Biochemist: What surface does this minibinder cover on its target, a bacterial 2Fe-2S ferredoxin-type domain-containing protein?

The target sequence is: MNLTLRVNGRTIEADVDPEMMLVDVLRDHAGLTGPRVTCGVGLCGTCTVLLDEQPVSACILMAPLAQGKDITTIEGVPEDDRVVACFDRHHAFQCGFCIPGMVLTGRAMVAEGHAGDREQIREGLGGNLCRCGCYLKIIDAIEEAAQ

The starting binder is: RRRGEGEIAKEQAEAEGASPREFYLFLRRGLLLLAEYMRSNPNPHRSKLVSFLKVILPAYSQEEIEELADEILALDRSDIASWATKHARKAFAR

In silico complex, binder last:
């Protein structure tokens, strides 16, 4: 099918299988490799994008269901973004593999007012696994960004 | 009420170049896959499920989305297909 997506403020078009997952379209047809596929089953969150400002696992979302919505990947986040700056200040990274998804989820929580305390932040991050164990630093960064 | 969210979904599909029937089939398949993934997950994440449902079911209220998320997390595997058909029909009819 001919697929039209709005990604990071730009329109992309691709001829894709209707059952192709959004993460694969973003990586293979748009060249956007910030969204990653680790588990492939919606468990780890390394594929997280924002879809109409909502964090979703792009590896389990059929690409046609993303049409007409605004998609944000880590590549579309400004370099001076407050959440990114707070992640850097708190050293909220080690391997960096989980960070694109964590930043996008954090931006969504801050924008929606769902980062009011550490328990709320922890609940919002539950769909993004961090294998290097930097959860506390990520929580610190999002808590500061929400101030 | 037929003019409400179901008509909005049809208008969105036409604006994006998909037929209303194709969009219904994509929605049904997407809900089925989502439920299967959530039921296979040993530690499913409710708030990310809520975010996903909000995006693919924009005609549902926040309360309806919350109830739907709780349904998915409690859903018997043998009921997933009928559940997905039911909610794809409801969303499309709105």
């Amino acid at each position: 099918m001919n697929l039209t997506l709005r990604v990071n403020g730009r329109t992309i078009e691709a001829d894709v299988d209707p059952e192709m997952m959004l993460v694969d379209v973003l990586r293979d047809h748009a060249g956007l490799t910030g969204p990653r596929v680790t588990c492939g089953v919606g468990l780890c969150g390394t594929c997280t994008v924002l879809l109409d400002e909502q964090p979703v696992s792009a590896c389990i979302l059929m690409a046609p269901l993303a049409q007409g919505k605004d998609i944000t990947t880590i590549e579309g986040v400004p370099e001076d973004d407050r959440v990114v700056a707070c992640f850097d200040r708190h050293h909220a990274f080690q391997c960096g593999f989980c960070i694109p998804g964590m930043v996008l989820t954090g931006r969504a929580m801050v924008a929606e007012g769902h980062a009011g305390d550490r328990e709320q932040i922890r609940e919002g991050l539950g769909g993004n696994l961090c294998r290097c164990g930097c959860y506390l630093k990520i929580i610190d960064a999002i808590e500061e960004a929400a101030q | 009420r037929r003019r409400g969210e179901g008509e909005i979904a049809k208008e969105q599909a036409e604006a994006e170049g998909a037929s209303p029937r194709e969009f219904y089939l994509f929605l049904r398949r997407g809900l089925l896959l989502l439920a299967e993934y959530m039921r296979s997950n040993p530690n499913p994440h409710r708030s990310k499920l809520v975010s996903f449902l909000k995006v693919i079911l924009p005609a549902y209220s926040q309360e309806e989305i919350e109830e739907l998320a709780d349904e998915i997390l409690a859903l018997d595997r043998s009921d997933i297909a009928s559940w997905a058909t039911k909610h794809a029909r409801k969303a499309f009819a709105r």

Structural biologist: Its second and third helices lie across a largely hydrophobic patch and the neighboring glycine-rich loops. Every verdict on binding comes from a computed assessment of the interface, and the structures too are predicted rather than measured. Each variant is compared with the template, the best design so far.

Biochemist: Binder K48, in helix 3, hydrogen-bonds to target T48, N128 and the G127 backbone. What does K48R do?

Structural biologist: It scores above the start and becomes the template. Arginine keeps those bonds and adds target S57 and the P55 backbone, probably because its broad guanidinium group donates hydrogen bonds in several directions.

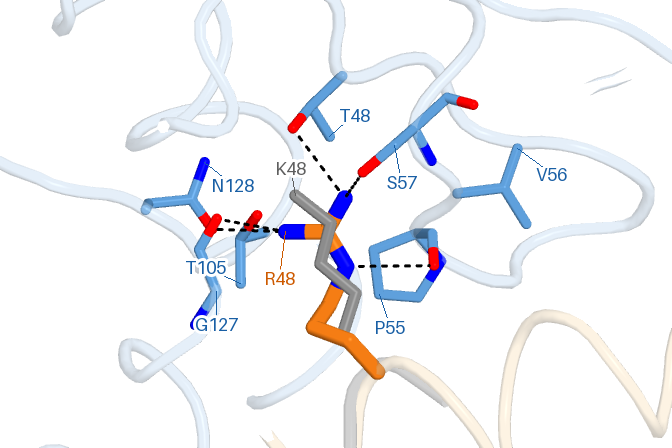
K48R near target T48, S57 and N128, with the old side chain gray, the new one orange and target residues blue. Dashes in these pictures mark polar contacts in a single prediction; the text follows the consensus of the predictions, so the two can differ.

Biochemist: And L27V in helix 2, where leucine just grazes target L65?

Structural biologist: It is predicted to bind far worse. Valine still grazes L65, but contacts shift elsewhere, with binder L33 losing target M62 and binder S51 losing target P55. A beta-branched residue may disturb how the helix sits.

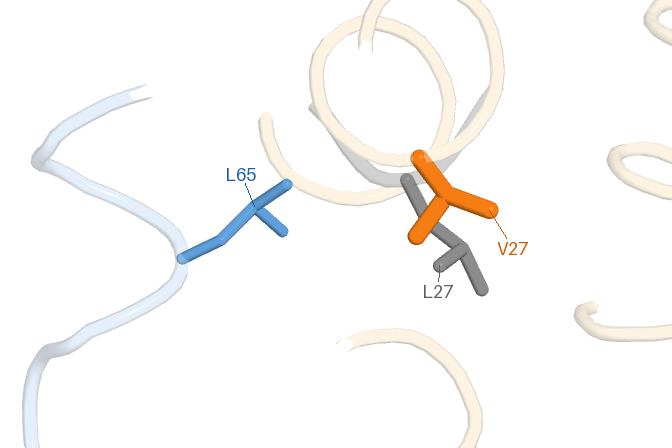
L27V beside target L65.

Biochemist: What about R48W, replacing the arginine bonded to target T48, S57 and N128?

Structural biologist: That scores far below the template, and no reliable binding arrangement emerges. A bulky indole presumably cannot reproduce arginine's hydrogen-bond network.

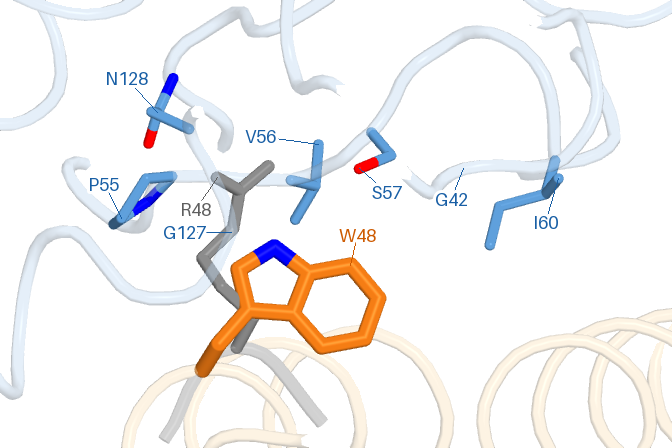
R48W among target P55, S57, G127 and N128.

Biochemist: Binder S47, in helix 3, only brushes target E123 and G124. How does S47F fare?

Structural biologist: It scores about level, so serine stays. Phenylalanine reaches target M109, H114 and G124, but extra packing at this apparently peripheral site seems to add little.

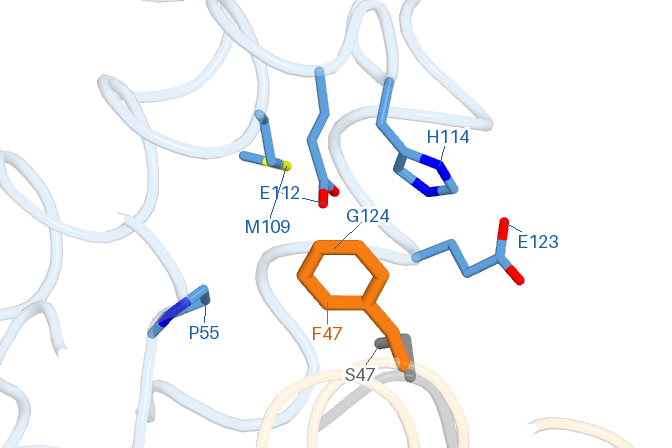
S47F near target M109, H114 and G124.

Biochemist: A15D+R48L changes a loop alanine with no stable target contact and the arginine bonded to target T48, S57 and N128. What happens?

Structural biologist: Predicted binding is far worse, and the binder cannot be placed with confidence. Leucine's inability to form side-chain hydrogen bonds is the likelier cause, though neither mutation is isolated.

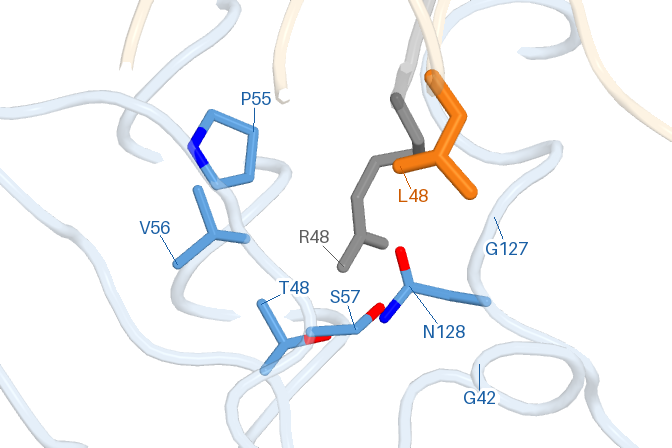
R48L near target T48, S57 and N128, with the variant laid onto the earlier design's pose.

Biochemist: Binder E16 rests against target Q67 from a loop. What does E16I change?

Structural biologist: The variant scores about the same, and the template stands. Isoleucine also touches Q67, suggesting that this contact does not depend on charge.

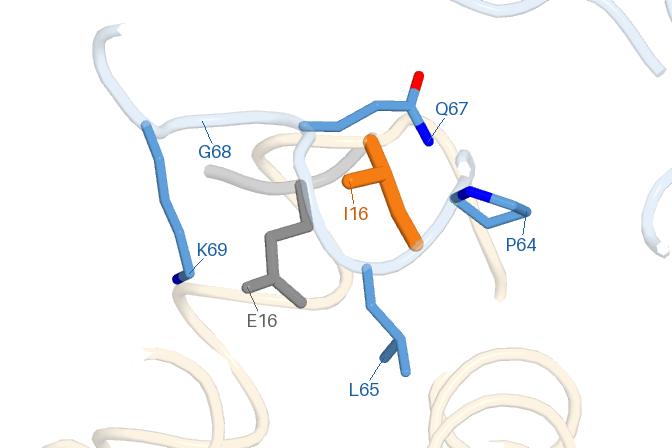
E16I beside target Q67.

Biochemist: Binder F26, in helix 2, covers target M1, P18, P64 and L65. What about F26V+R48L, which also replaces the hydrogen-bonding arginine?

Structural biologist: The pair scores far below the template, leaving no trustworthy model of the complex. Valine may underfill the patch, but losing arginine could suffice, so this says little about position 26.

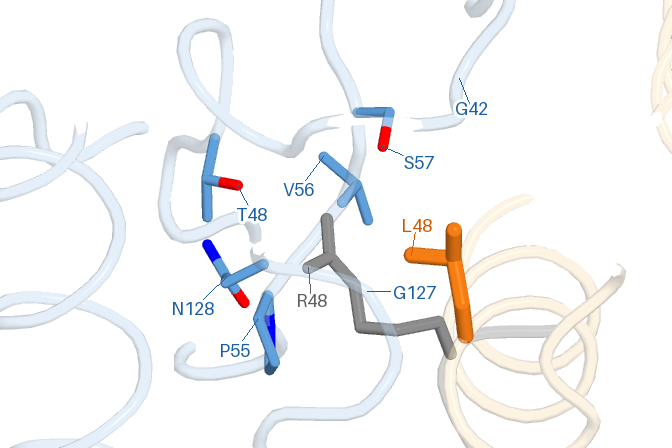
R48L among target T48, P55, S57 and N128.

Biochemist: E16Q+V55W alters the contact with target Q67 and a helix 3 valine nestled against target L51, Q54 and K69. How does it compare?

Structural biologist: It is predicted to bind far worse, with its placement uncertain. Since position 16 tolerates isoleucine, crowding by tryptophan is the more plausible explanation, although the pairing leaves that unproven.

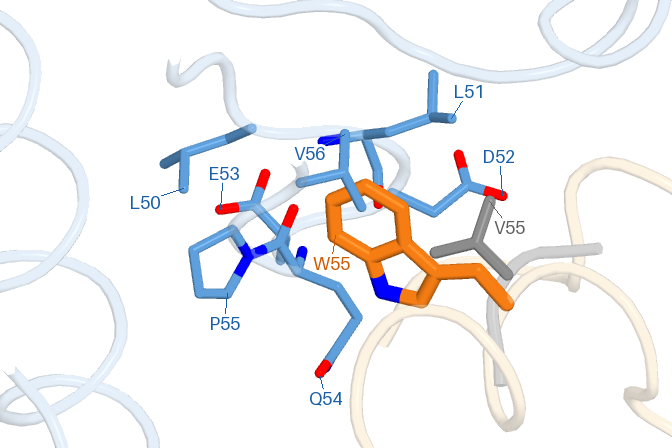
V55W near target L51, Q54 and V56, with the variant superimposed on the earlier design's pose.

Biochemist: In helix 2, binder F23 skims target L65, while binder R29 forms a salt bridge with target E19 and lies against M62. What of F23I+R29N?

Structural biologist: This variant scores far below the template and has no dependable docking geometry. Short, neutral asparagine cannot keep the salt bridge, and isoleucine might disturb the binder's own packing. Either could contribute.

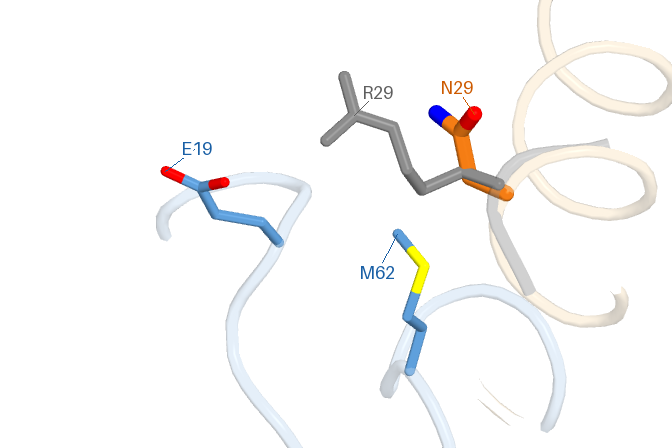
R29N beside target E19 and M62.

Biochemist: Binder F52, in helix 3, meets target V56, I60 and L61. How does F52M do?

Structural biologist: It is predicted to bind better and is carried forward. Methionine keeps those partners and adds target S57, while binder I56 now reaches target L61. A flexible hydrophobic chain probably follows this surface more closely than a rigid ring.

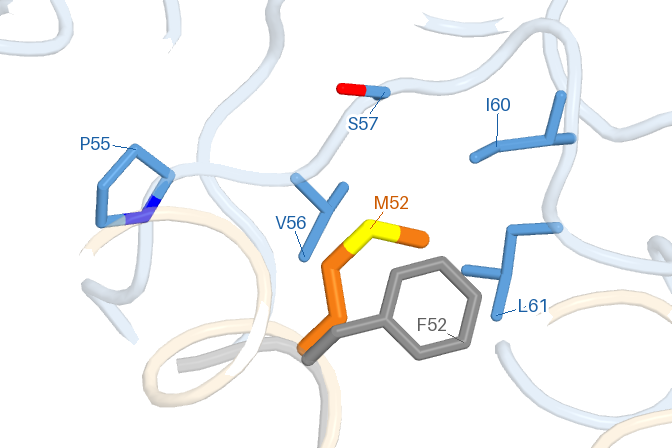
F52M against target V56, S57, I60 and L61.

Biochemist: And I56W, at that helix 3 contact with target L61?

Structural biologist: It scores far below the new template. Tryptophan touches both target L61 and L65, so the contacts alone do not explain the drop. Its bulk may strain the fit.

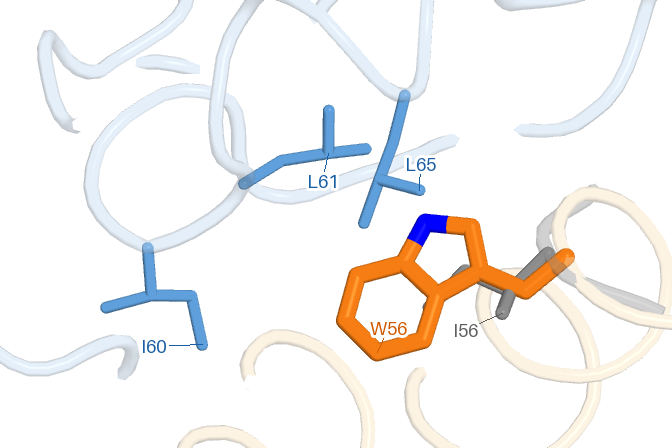
I56W near target I60, L61 and L65.

Biochemist: Binder F26 now lies against target M1, P18 and P64. What does F26W give?

Structural biologist: Predicted binding is essentially unchanged, so phenylalanine stays. Tryptophan keeps M1 and P64 but loses P18. The patch seems to accept a larger ring without rewarding it.

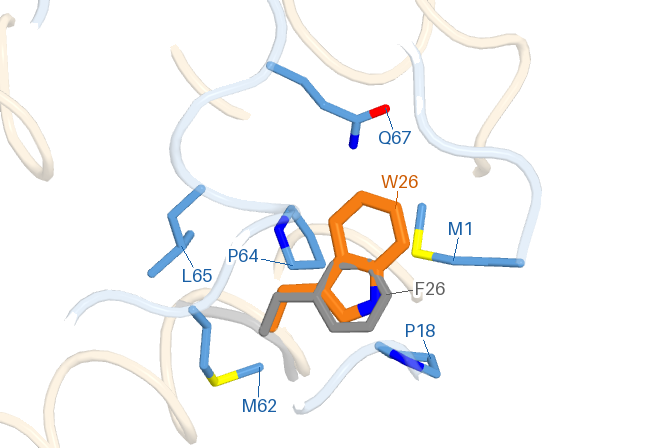
F26W beside target M1, P18 and P64.

Biochemist: Binder H45, in the loop before helix 3, touches target G126 and G127 and hydrogen-bonds to the G126 backbone. What about H45S?

Structural biologist: That scores above the template and replaces it. Serine still touches G126 but bonds to the G127 backbone instead. A small polar side chain may sit more comfortably against this exposed stretch of main chain.

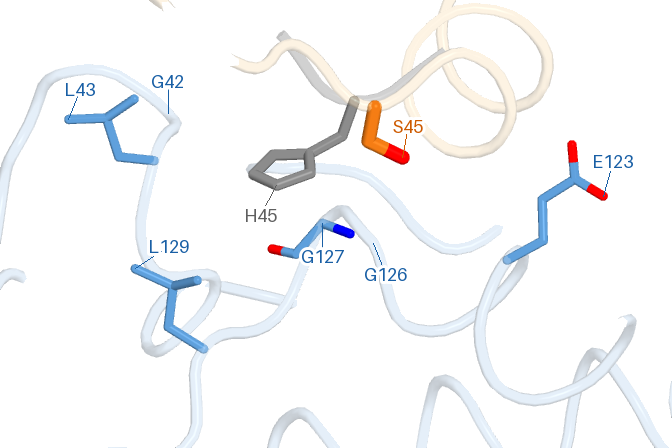
H45S near target E123, G126 and G127.

Biochemist: Binder S51, in helix 3, sits against target P55. How does S51T compare?

Structural biologist: It is predicted to bind far worse. Threonine contacts target Q54 instead, while binder F26 loses target M1 and P18, and binder L33 loses target M62. The added methyl group may act as a wedge, shifting the binder enough to affect the other helix.

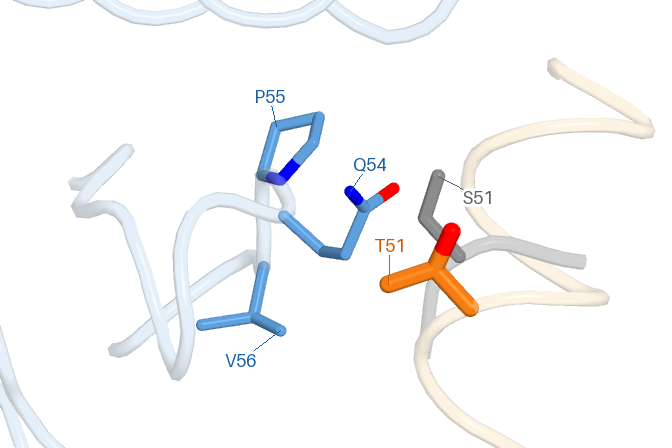
S51T beside target Q54, P55 and V56.

Biochemist: Binder S47 now hydrogen-bonds to the backbone of target E123. What follows from S47N?

Structural biologist: It scores on a par with the template and is not kept. Asparagine preserves that bond and adds contact with target G124. As with phenylalanine, the position appears permissive.

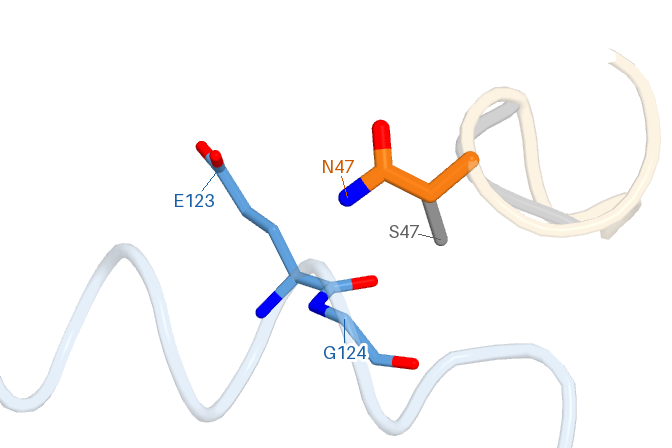
S47N beside target E123 and G124.

Biochemist: F26I+N41Q changes the ring over target M1, P18 and P64, and a loop asparagine touching target L43. What is the result?

Structural biologist: Together they are predicted to bind better, and both join the template. Isoleucine keeps the ring's partners and adds target L65. Glutamine retains L43 and hydrogen-bonds to the backbones of target V41 and G42, plausibly through its longer reach. Either mutation, or both, could account for the gain.

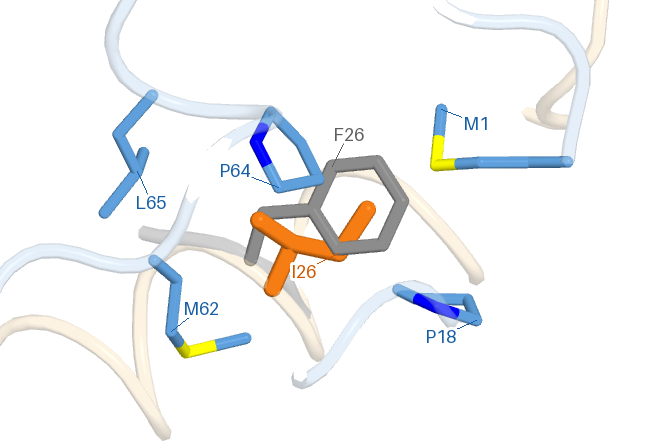
F26I among target M1, P18, P64 and L65.

Biochemist: Binder R48 now bonds to target T48, S57, T105 and N128, while binder M52 contacts target V56, S57, I60 and L61. How does R48T+M52Q fare?

Structural biologist: It scores far below the template, without a convincing bound arrangement. Threonine is probably too short for the polar network and glutamine too polar for the hydrophobic patch, but their effects cannot be separated.

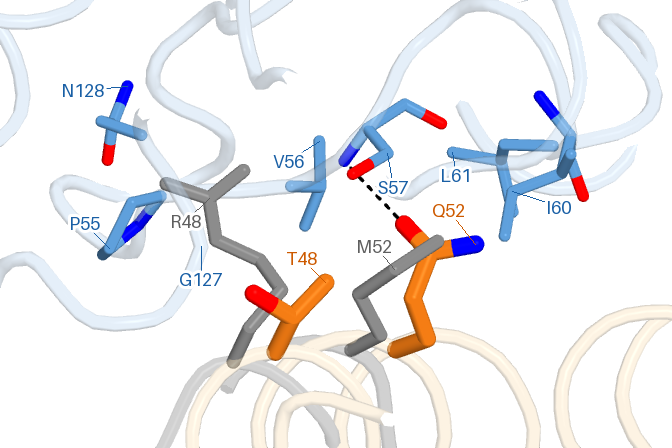
R48T+M52Q near target V56, S57, I60, L61 and N128.

Biochemist: Which design comes out best overall?

Structural biologist: The one carrying F26I+N41Q+H45S+K48R+F52M. It scores far above the start, and its interface is predicted with confidence.

Its sequence is: RRRGEGEIAKEQAEAEGASPREFYLILRRGLLLLAEYMRSQPNPSRSRLVSMLKVILPAYSQEEIEELADEILALDRSDIASWATKHARKAFAR

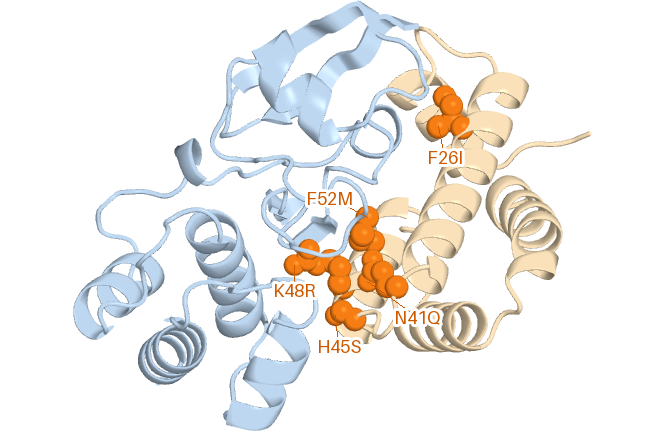
The whole final complex, with the target pale blue, the binder pale orange and side chains that differ from the start as orange spheres.

Biochemist: So what does this target want from a binder?

Structural biologist: The predictions favor a polar anchor beside closely fitted hydrophobic packing. The anchor is arginine at binder position 48, bonding to target T48, S57, T105 and N128. Every variant that removes it scores far below its template. Next to it, position 52 is best served by flexible methionine over target V56, I60 and L61, with binder S51, V55 and I56 completing that face of helix 3.

On helix 2, the favored design has a hydrophobic residue at 26 over target M1, P18 and P64, and arginine at 29 paired with target E19. Binder L33 covers target M62, and binder Y37 meets target V41 and I60. In the connecting loop, polar side chains bond to the target's backbone: serine at 45, and glutamine at 41, whose benefit is seen only alongside isoleucine at 26.

Biochemist: And what should a designer avoid?

Structural biologist: The predictions disfavor valine at binder position 27, threonine at 51 and tryptophan at 56. Tryptophan at 55 and loss of the salt bridge at 29 are suspect too, though that evidence comes from paired mutations. Positions 16 and 47 accept the substitutions tried without benefit. Overall, the predictions favor side chains that match the surface's shape and hydrogen-bonding groups over those that simply add bulk.